# Side-chain recognition of glycine cleavage system H protein by a minibinder

The target, H protein from Actinomycetes: MYPDDLKYTVEHEWLRLPGEHEGSVRVGITDYAQDALGDIVYVSLPEVGDTVEAAATCGELESTKSVSDIYAPVSGEVVARNETLDATPELVNNDPYGGGWLFEVVPSDPTQLDDLLEADAYVATLEG

The starting minibinder, of 66 residues: SKPREHSGNHPPEIFALLDRIFKELFELRAQAREAHAAGLISKKQMEEIMAFAKAQMKEVYRIDRQ

Modelled complex:
Amino acid sequence: MYPDDLKYTVEHEWLRLPGEHEGSVRVGITDYAQDALGDIVYVSLPEVGDTVEAAATCGELESTKSVSDIYAPVSGEVVARNETLDATPELVNNDPYGGGWLFEVVPSDPTQLDDLLEADAYVATLEG
Amino acid sequence: SKPREHSGNHPPEIFALLDRIFKELFELRAQAREAHAAGLISKKQMEEIMAFAKAQMKEVYRIDRQ
């Protein structure tokens, strides 16, 4: 399941771009990523006010079988983090596109959004 | 395309040891979180311990593949 209204990275993040009256991008991991990781038990997210750089690590996801990095999909300032994941990290598995979101960022370089994948292009990377 | 359990050239007893070390490193990360939740260590101390364990997991993975 890969919603057509999102953008994607090769590191298996999704982005919900801002609407006309929004300035921030919401970030999470795809259904492919949550399935590949297994049951999430811990999530480390950047703090509100942190600056992140595109393609650099900014957090981590721990499952019962692995510890994986979270890569920032765009450069910018973190303006929200999903506090529910502290108590309920399994939302990343159970609702990756909704309640399992990770953090929100205000892009410092909006041209980086042009490099993101549409859903069909992302799905093509999974079929390799 | 499926993951192999082990890919290195080691006796079975060495692979078993590496698996135990991985398990202990995951347990260490869980214990650090529990200690922080119990107020016994700071968030920074928890993060330092968890990062140390993660670094050791990377080293164990390299040994497994040798």

The site centred on target strands carrying the acidic E60, E62 and D69 beside the more hydrophobic Y42 and V67, with a loop at T64, K65 and S66. The binder's first helix presented F26, R29 and R33 to this surface, and its second presented M50, K54 and M57.

All structures and effects on binding here were computed, so they are plausible estimates rather than measurements. Each mutant was made from the best design so far, the incumbent, and compared with it.

## The first helix and the target loop

With F26→D/R29→Y present, the binder's hold was predicted to loosen greatly. Binder F26 had rested against target E62, K65, S66 and V67, while R29 formed salt bridges with target E60 and E62. The mutant could not be placed reliably. Removing a cation and adding an acid beside target carboxylates was probably unfavorable, though the two effects were not separated.

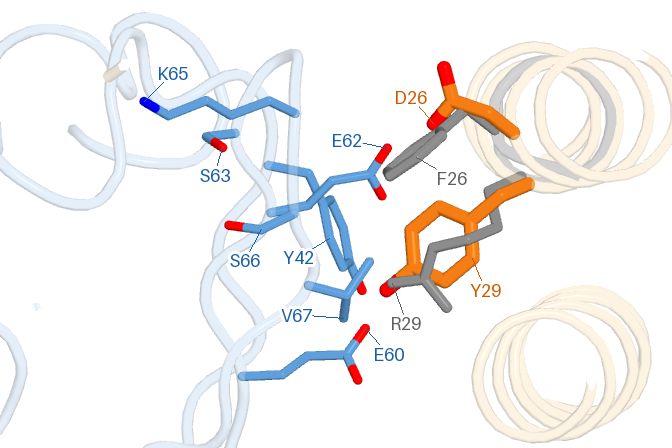
F26→D/R29→Y laid onto the earlier pose, with old side chains gray, new ones orange and target residues, including E60, E62 and V67, blue. Each close-up shows one of several predicted models, with close polar atoms joined by dashes; the description keeps to bonds found in a majority of the models.

The predicted effect of F26→Y on target engagement was negligible, and the incumbent stayed. Tyrosine still met target E62 but otherwise lay against V41 and T64, suggesting room for more than one aromatic arrangement.

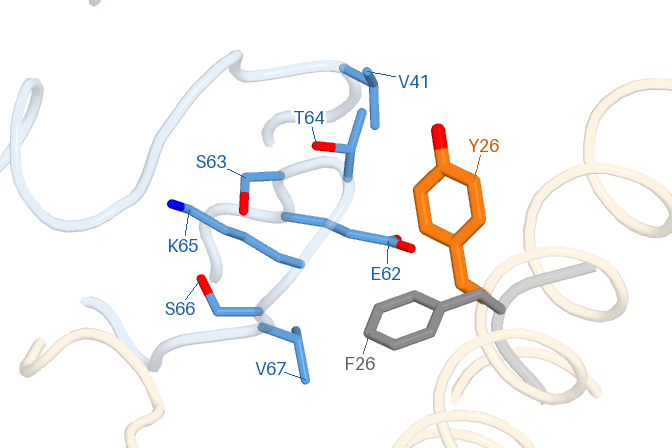
F26→Y beside target V41 and E62 through V67.

## Both helices around the loop and strands

Applied to this binder, Y61→E was predicted to benefit binding, and it was carried forward. Near the end of the second helix, tyrosine had made no lasting contact, whereas glutamate grazed target K65, S66 and V67. Binder R4 now reached target K65, F26 reached target S63, and K58 hydrogen-bonded to the backbone of target V67. The gain may have come from these adjustments or from attraction to K65.

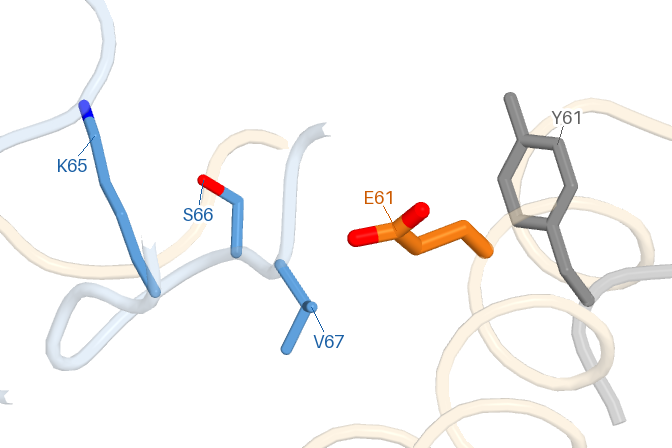
Y61→E beside target K65, S66 and V67.

The binder bearing F26→L was predicted to underperform the incumbent, whose phenylalanine now lay against target V41, E62, S63 and T64. Leucine met E62, K65 and S66 in a shifted pose. The new R4 and K58 contacts vanished, as did a salt bridge from binder K2 to target D35, so the cost may have been spread across the interface.

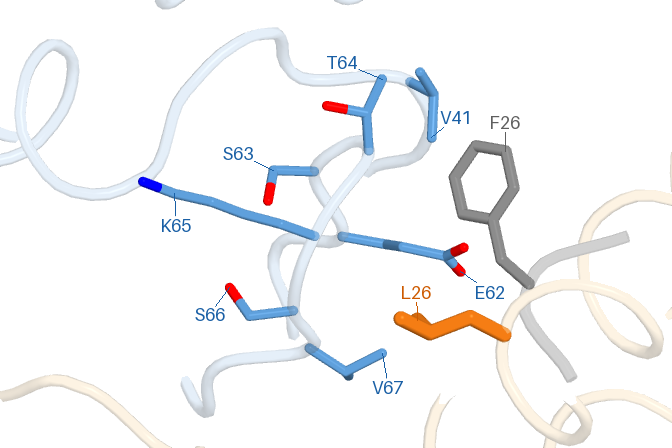
F26→L beside target V41 and E62 through V67.

With K54→H in the second helix, the modelled hold loosened. Histidine kept contact with target V67 but replaced the salt bridges to E60 and D69 with hydrogen bonds. A mostly neutral ring probably complemented this acidic pair less well than lysine.

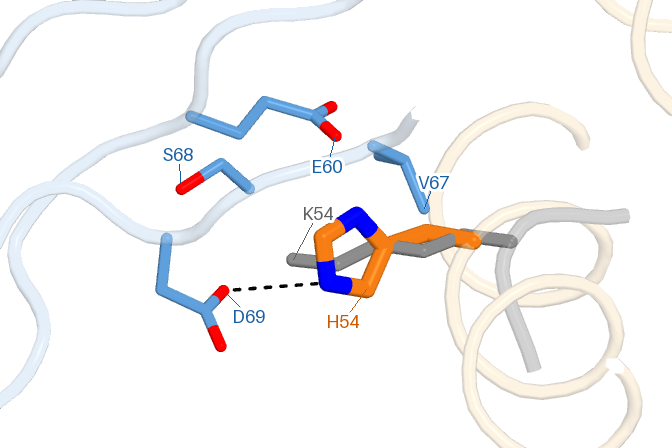
K54→H beside target E60, V67, S68 and D69.

The computed effect of R4→L/F26→H was reduced engagement. Leucine in the binder's N-terminal loop gave up arginine's contact with target K65. Histidine hydrogen-bonded to target E62, but the pose moved, parting binder K2 from target D35 and binder F22 from the target loop. Either substitution could have been responsible.

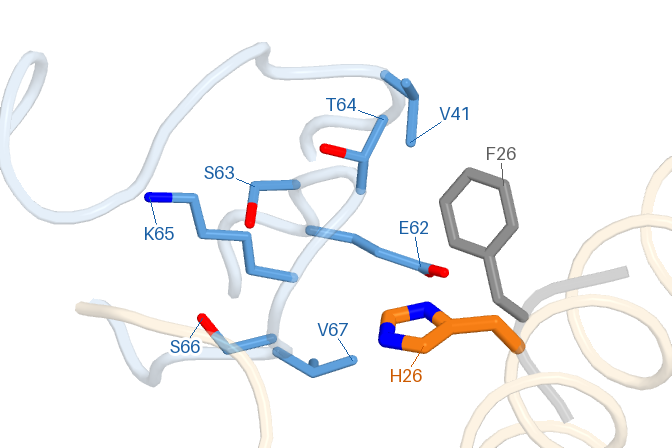
F26→H beside target V41 and E62 through V67.

## The rim and the centre of the site

K2→H, in the N-terminal loop, was predicted to be neutral for binding and was not kept. The salt bridge to target D35 gave way to contacts with G38 and K65, suggesting that this ion pair was replaceable.

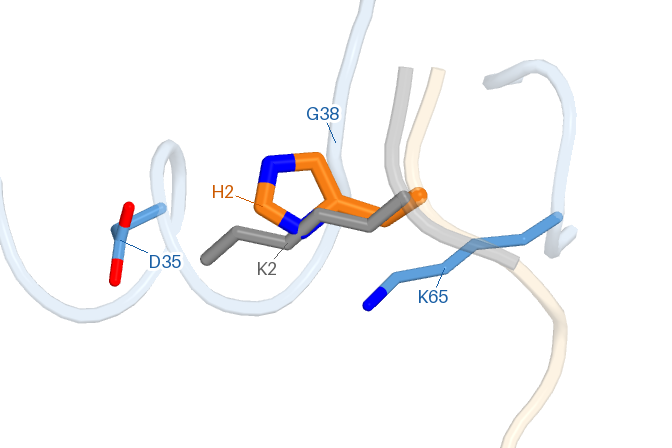
K2→H beside target D35, G38 and K65.

The mutant bearing F26→N/K54→N fell far below the incumbent in predicted binding. No dependable binding arrangement emerged. Short, neutral amides presumably replaced neither the ring's broad surface nor the lysine's pairing with target E60 and D69.

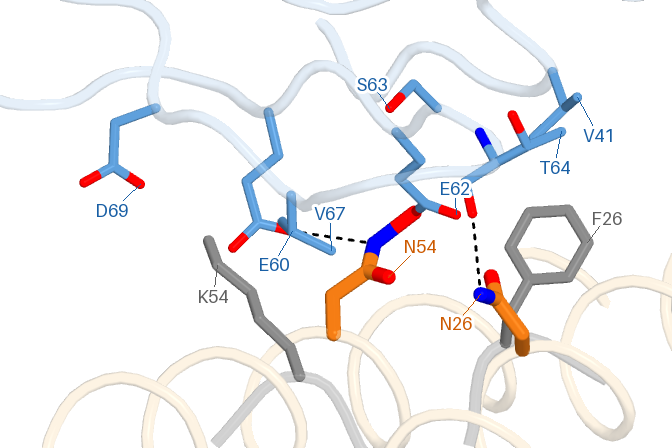
F26→N/K54→N with target residues including V41, E60, E62, V67 and D69.

With F22→W in the first helix, the hold was expected to stay about the same, and the incumbent remained. The larger ring kept target K65 and S66 and added V67, while binder F26 lost target S63. Extra bulk brought no evident advantage.

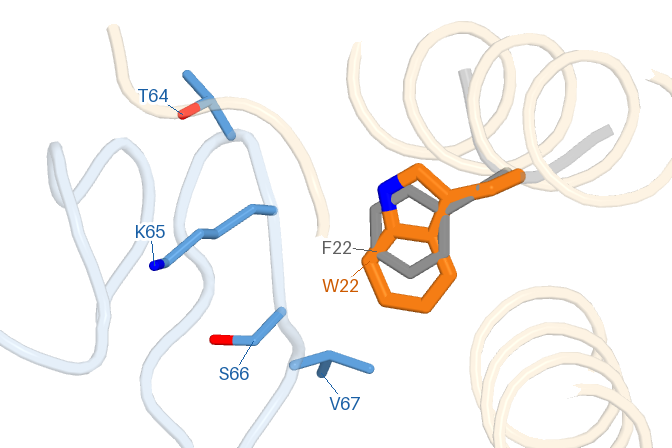
F22→W beside target T64 through V67.

## Around target Y42 and V67

The predicted effect of P3→E/M50→I was a large drop in engagement. Binder position 3 skimmed target K65 before and after, and position 50 stayed against target Y42. Binder S1 gained a backbone hydrogen bond to target K65, while K2 lost its salt bridge. These contacts did not explain so large a decline.

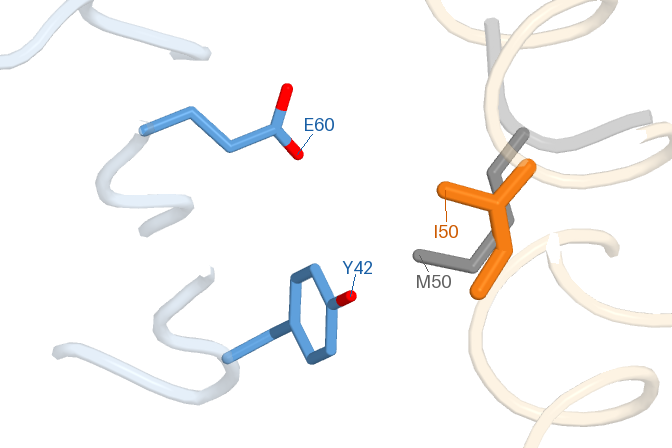
M50→I beside target Y42 and E60.

Applied to the first helix, R33→M was predicted to be highly detrimental to binding. Arginine had both leaned on target Y42 and paired with E62, and without it the binder could not be positioned with confidence. Methionine offered a flexible hydrocarbon surface but no charge, which was probably the missing feature.

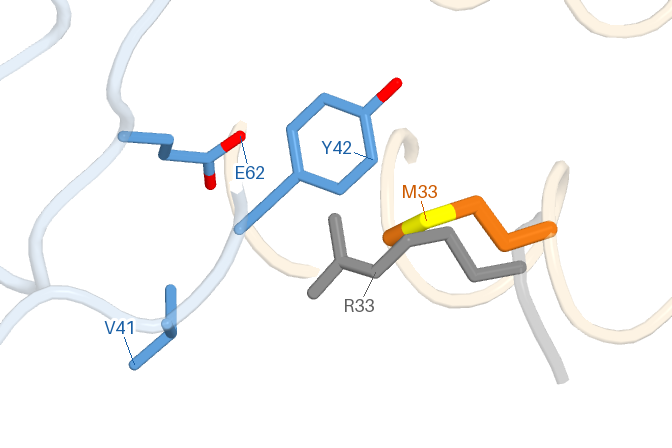
R33→M beside target V41, Y42 and E62.

The binder bearing M57→I outperformed the incumbent in the prediction and replaced it. Isoleucine touched target V67 more lightly than methionine had. Binder R4 gained a hydrogen bond to the backbone of target K65, F26 exchanged target V41 for K65 and S66, and F22 left the target loop. The shorter, branched side chain may have helped by letting other residues resettle.

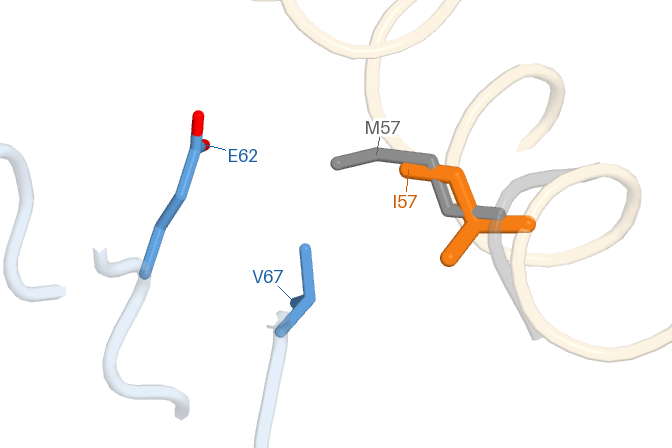
M57→I beside target E62 and V67.

## Along the first helix

With K23→D/F26→L present, the predicted hold was essentially unchanged, and the pair was not retained. Binder position 23 made no stable contact in either form. Leucine kept target E62 and K65 but lacked the ring's contacts with S66 and V67.

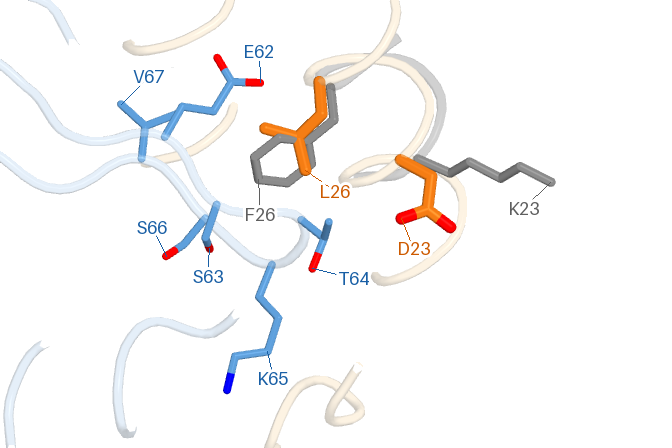
K23→D/F26→L with target E62 through V67.

The computed effect of F22→V/F26→L was improved engagement, and both substitutions were carried forward. Valine brushed target K65, where phenylalanine had lacked a steady partner, and leucine lay against target E62, K65 and S66. Binder E61 gained a hydrogen bond to target S66 as R4 lost its own to K65. Given the earlier L26 mutants, leucine's value seemed to depend on its neighbors, although V22 was never tested alone.

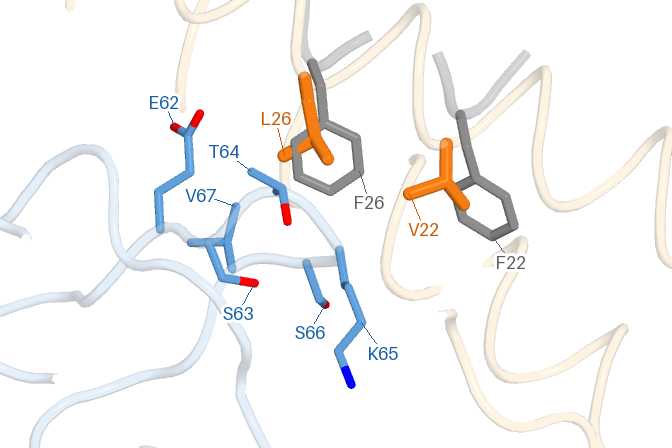
F22→V/F26→L with target E62 through V67.

Applied to this new incumbent, R33→H was predicted to harm binding severely. Histidine preserved the contact with target Y42 but not the salt bridge to E62, and binder K2 parted from target D35. Touching Y42 was apparently not enough.

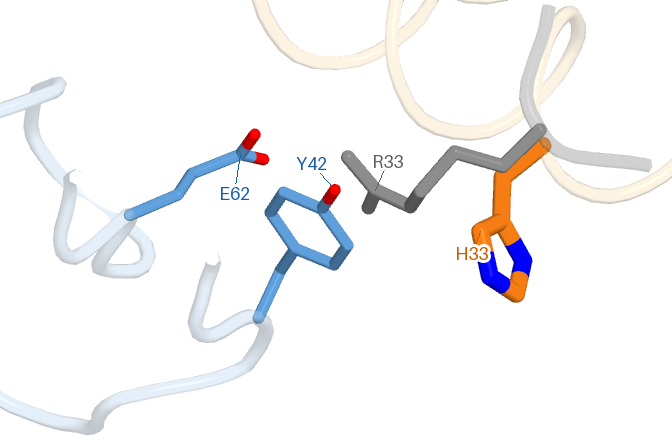
R33→H beside target Y42 and E62.

## Polar contacts of the two helices

The binder bearing R33→F/K58→T was predicted to underperform the incumbent by a wide margin. Phenylalanine met target Y42 without pairing with E62, threonine lost the hydrogen bond to the backbone of target V67, and binder K2 again lost its salt bridge. This agreed with the other R33 mutants, leaving the share of K58→T unknown.

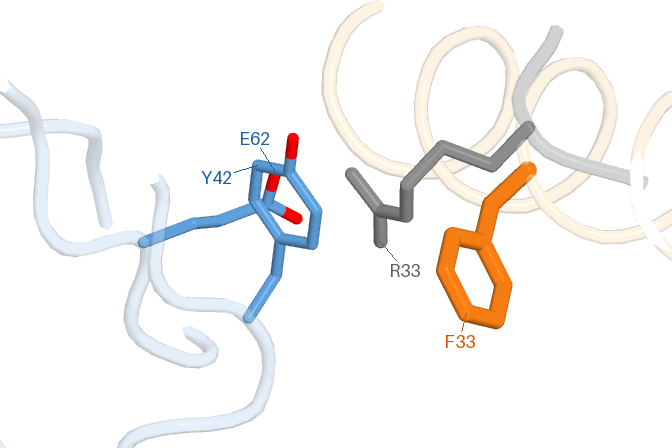
R33→F beside target Y42 and E62.

With V22→L/E61→K present, the hold was predicted to weaken. Leucine, like valine, only skimmed target K65, while the hydrogen bond from position 61 to target S66 dwindled to a light touch. Binder K58 switched from the target V67 backbone to a salt bridge with D69, and K2 and R4 lost their partners. Charge reversal near target K65 was a plausible cause, but it was not isolated.

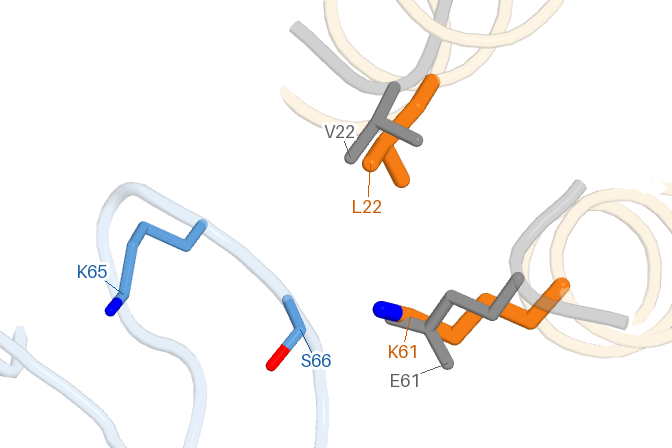
V22→L/E61→K beside target K65 and S66.

## The assembled interface

The best design carried F22→V/F26→L/M57→I/Y61→E. It ranked far above the start in predicted binding, and its interface was modelled with confidence.

Its sequence: SKPREHSGNHPPEIFALLDRIVKELLELRAQAREAHAAGLISKKQMEEIMAFAKAQIKEVERIDRQ

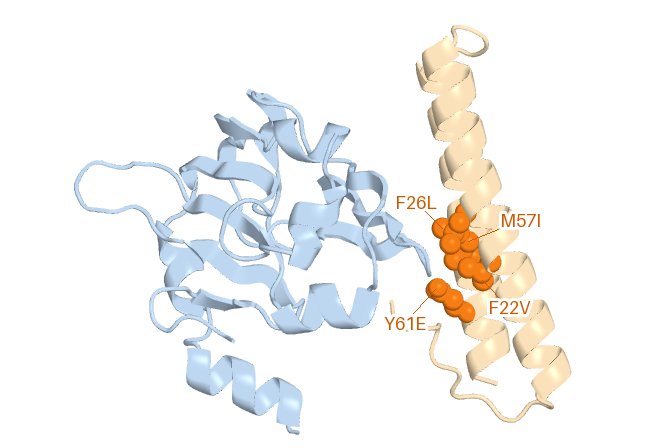
The final complex, with the target pale blue, the binder pale orange and side chains differing from the start as orange spheres.

The predictions favored long, positively charged side chains facing the target's acidic strands. Binder R33, which paired with target E62 while resting on Y42, had the strongest support, followed by K54 between target E60 and D69. Binder R29 also bridged target E60 and E62, and M50 covered Y42, but each was changed only within a double mutant.

Near the target loop, the predictions favored a hydrophobic residue at binder position 26, either an aromatic ring or leucine in the company of V22 and I57. They also favored isoleucine at 57 and glutamate at 61, the latter hydrogen-bonding to target S66 while binder K58 held the backbone of target V67. They disfavored removing the charge at 33 or 54, even where other contacts survived, as well as combinations that put a small polar residue at 26 or lysine at 61.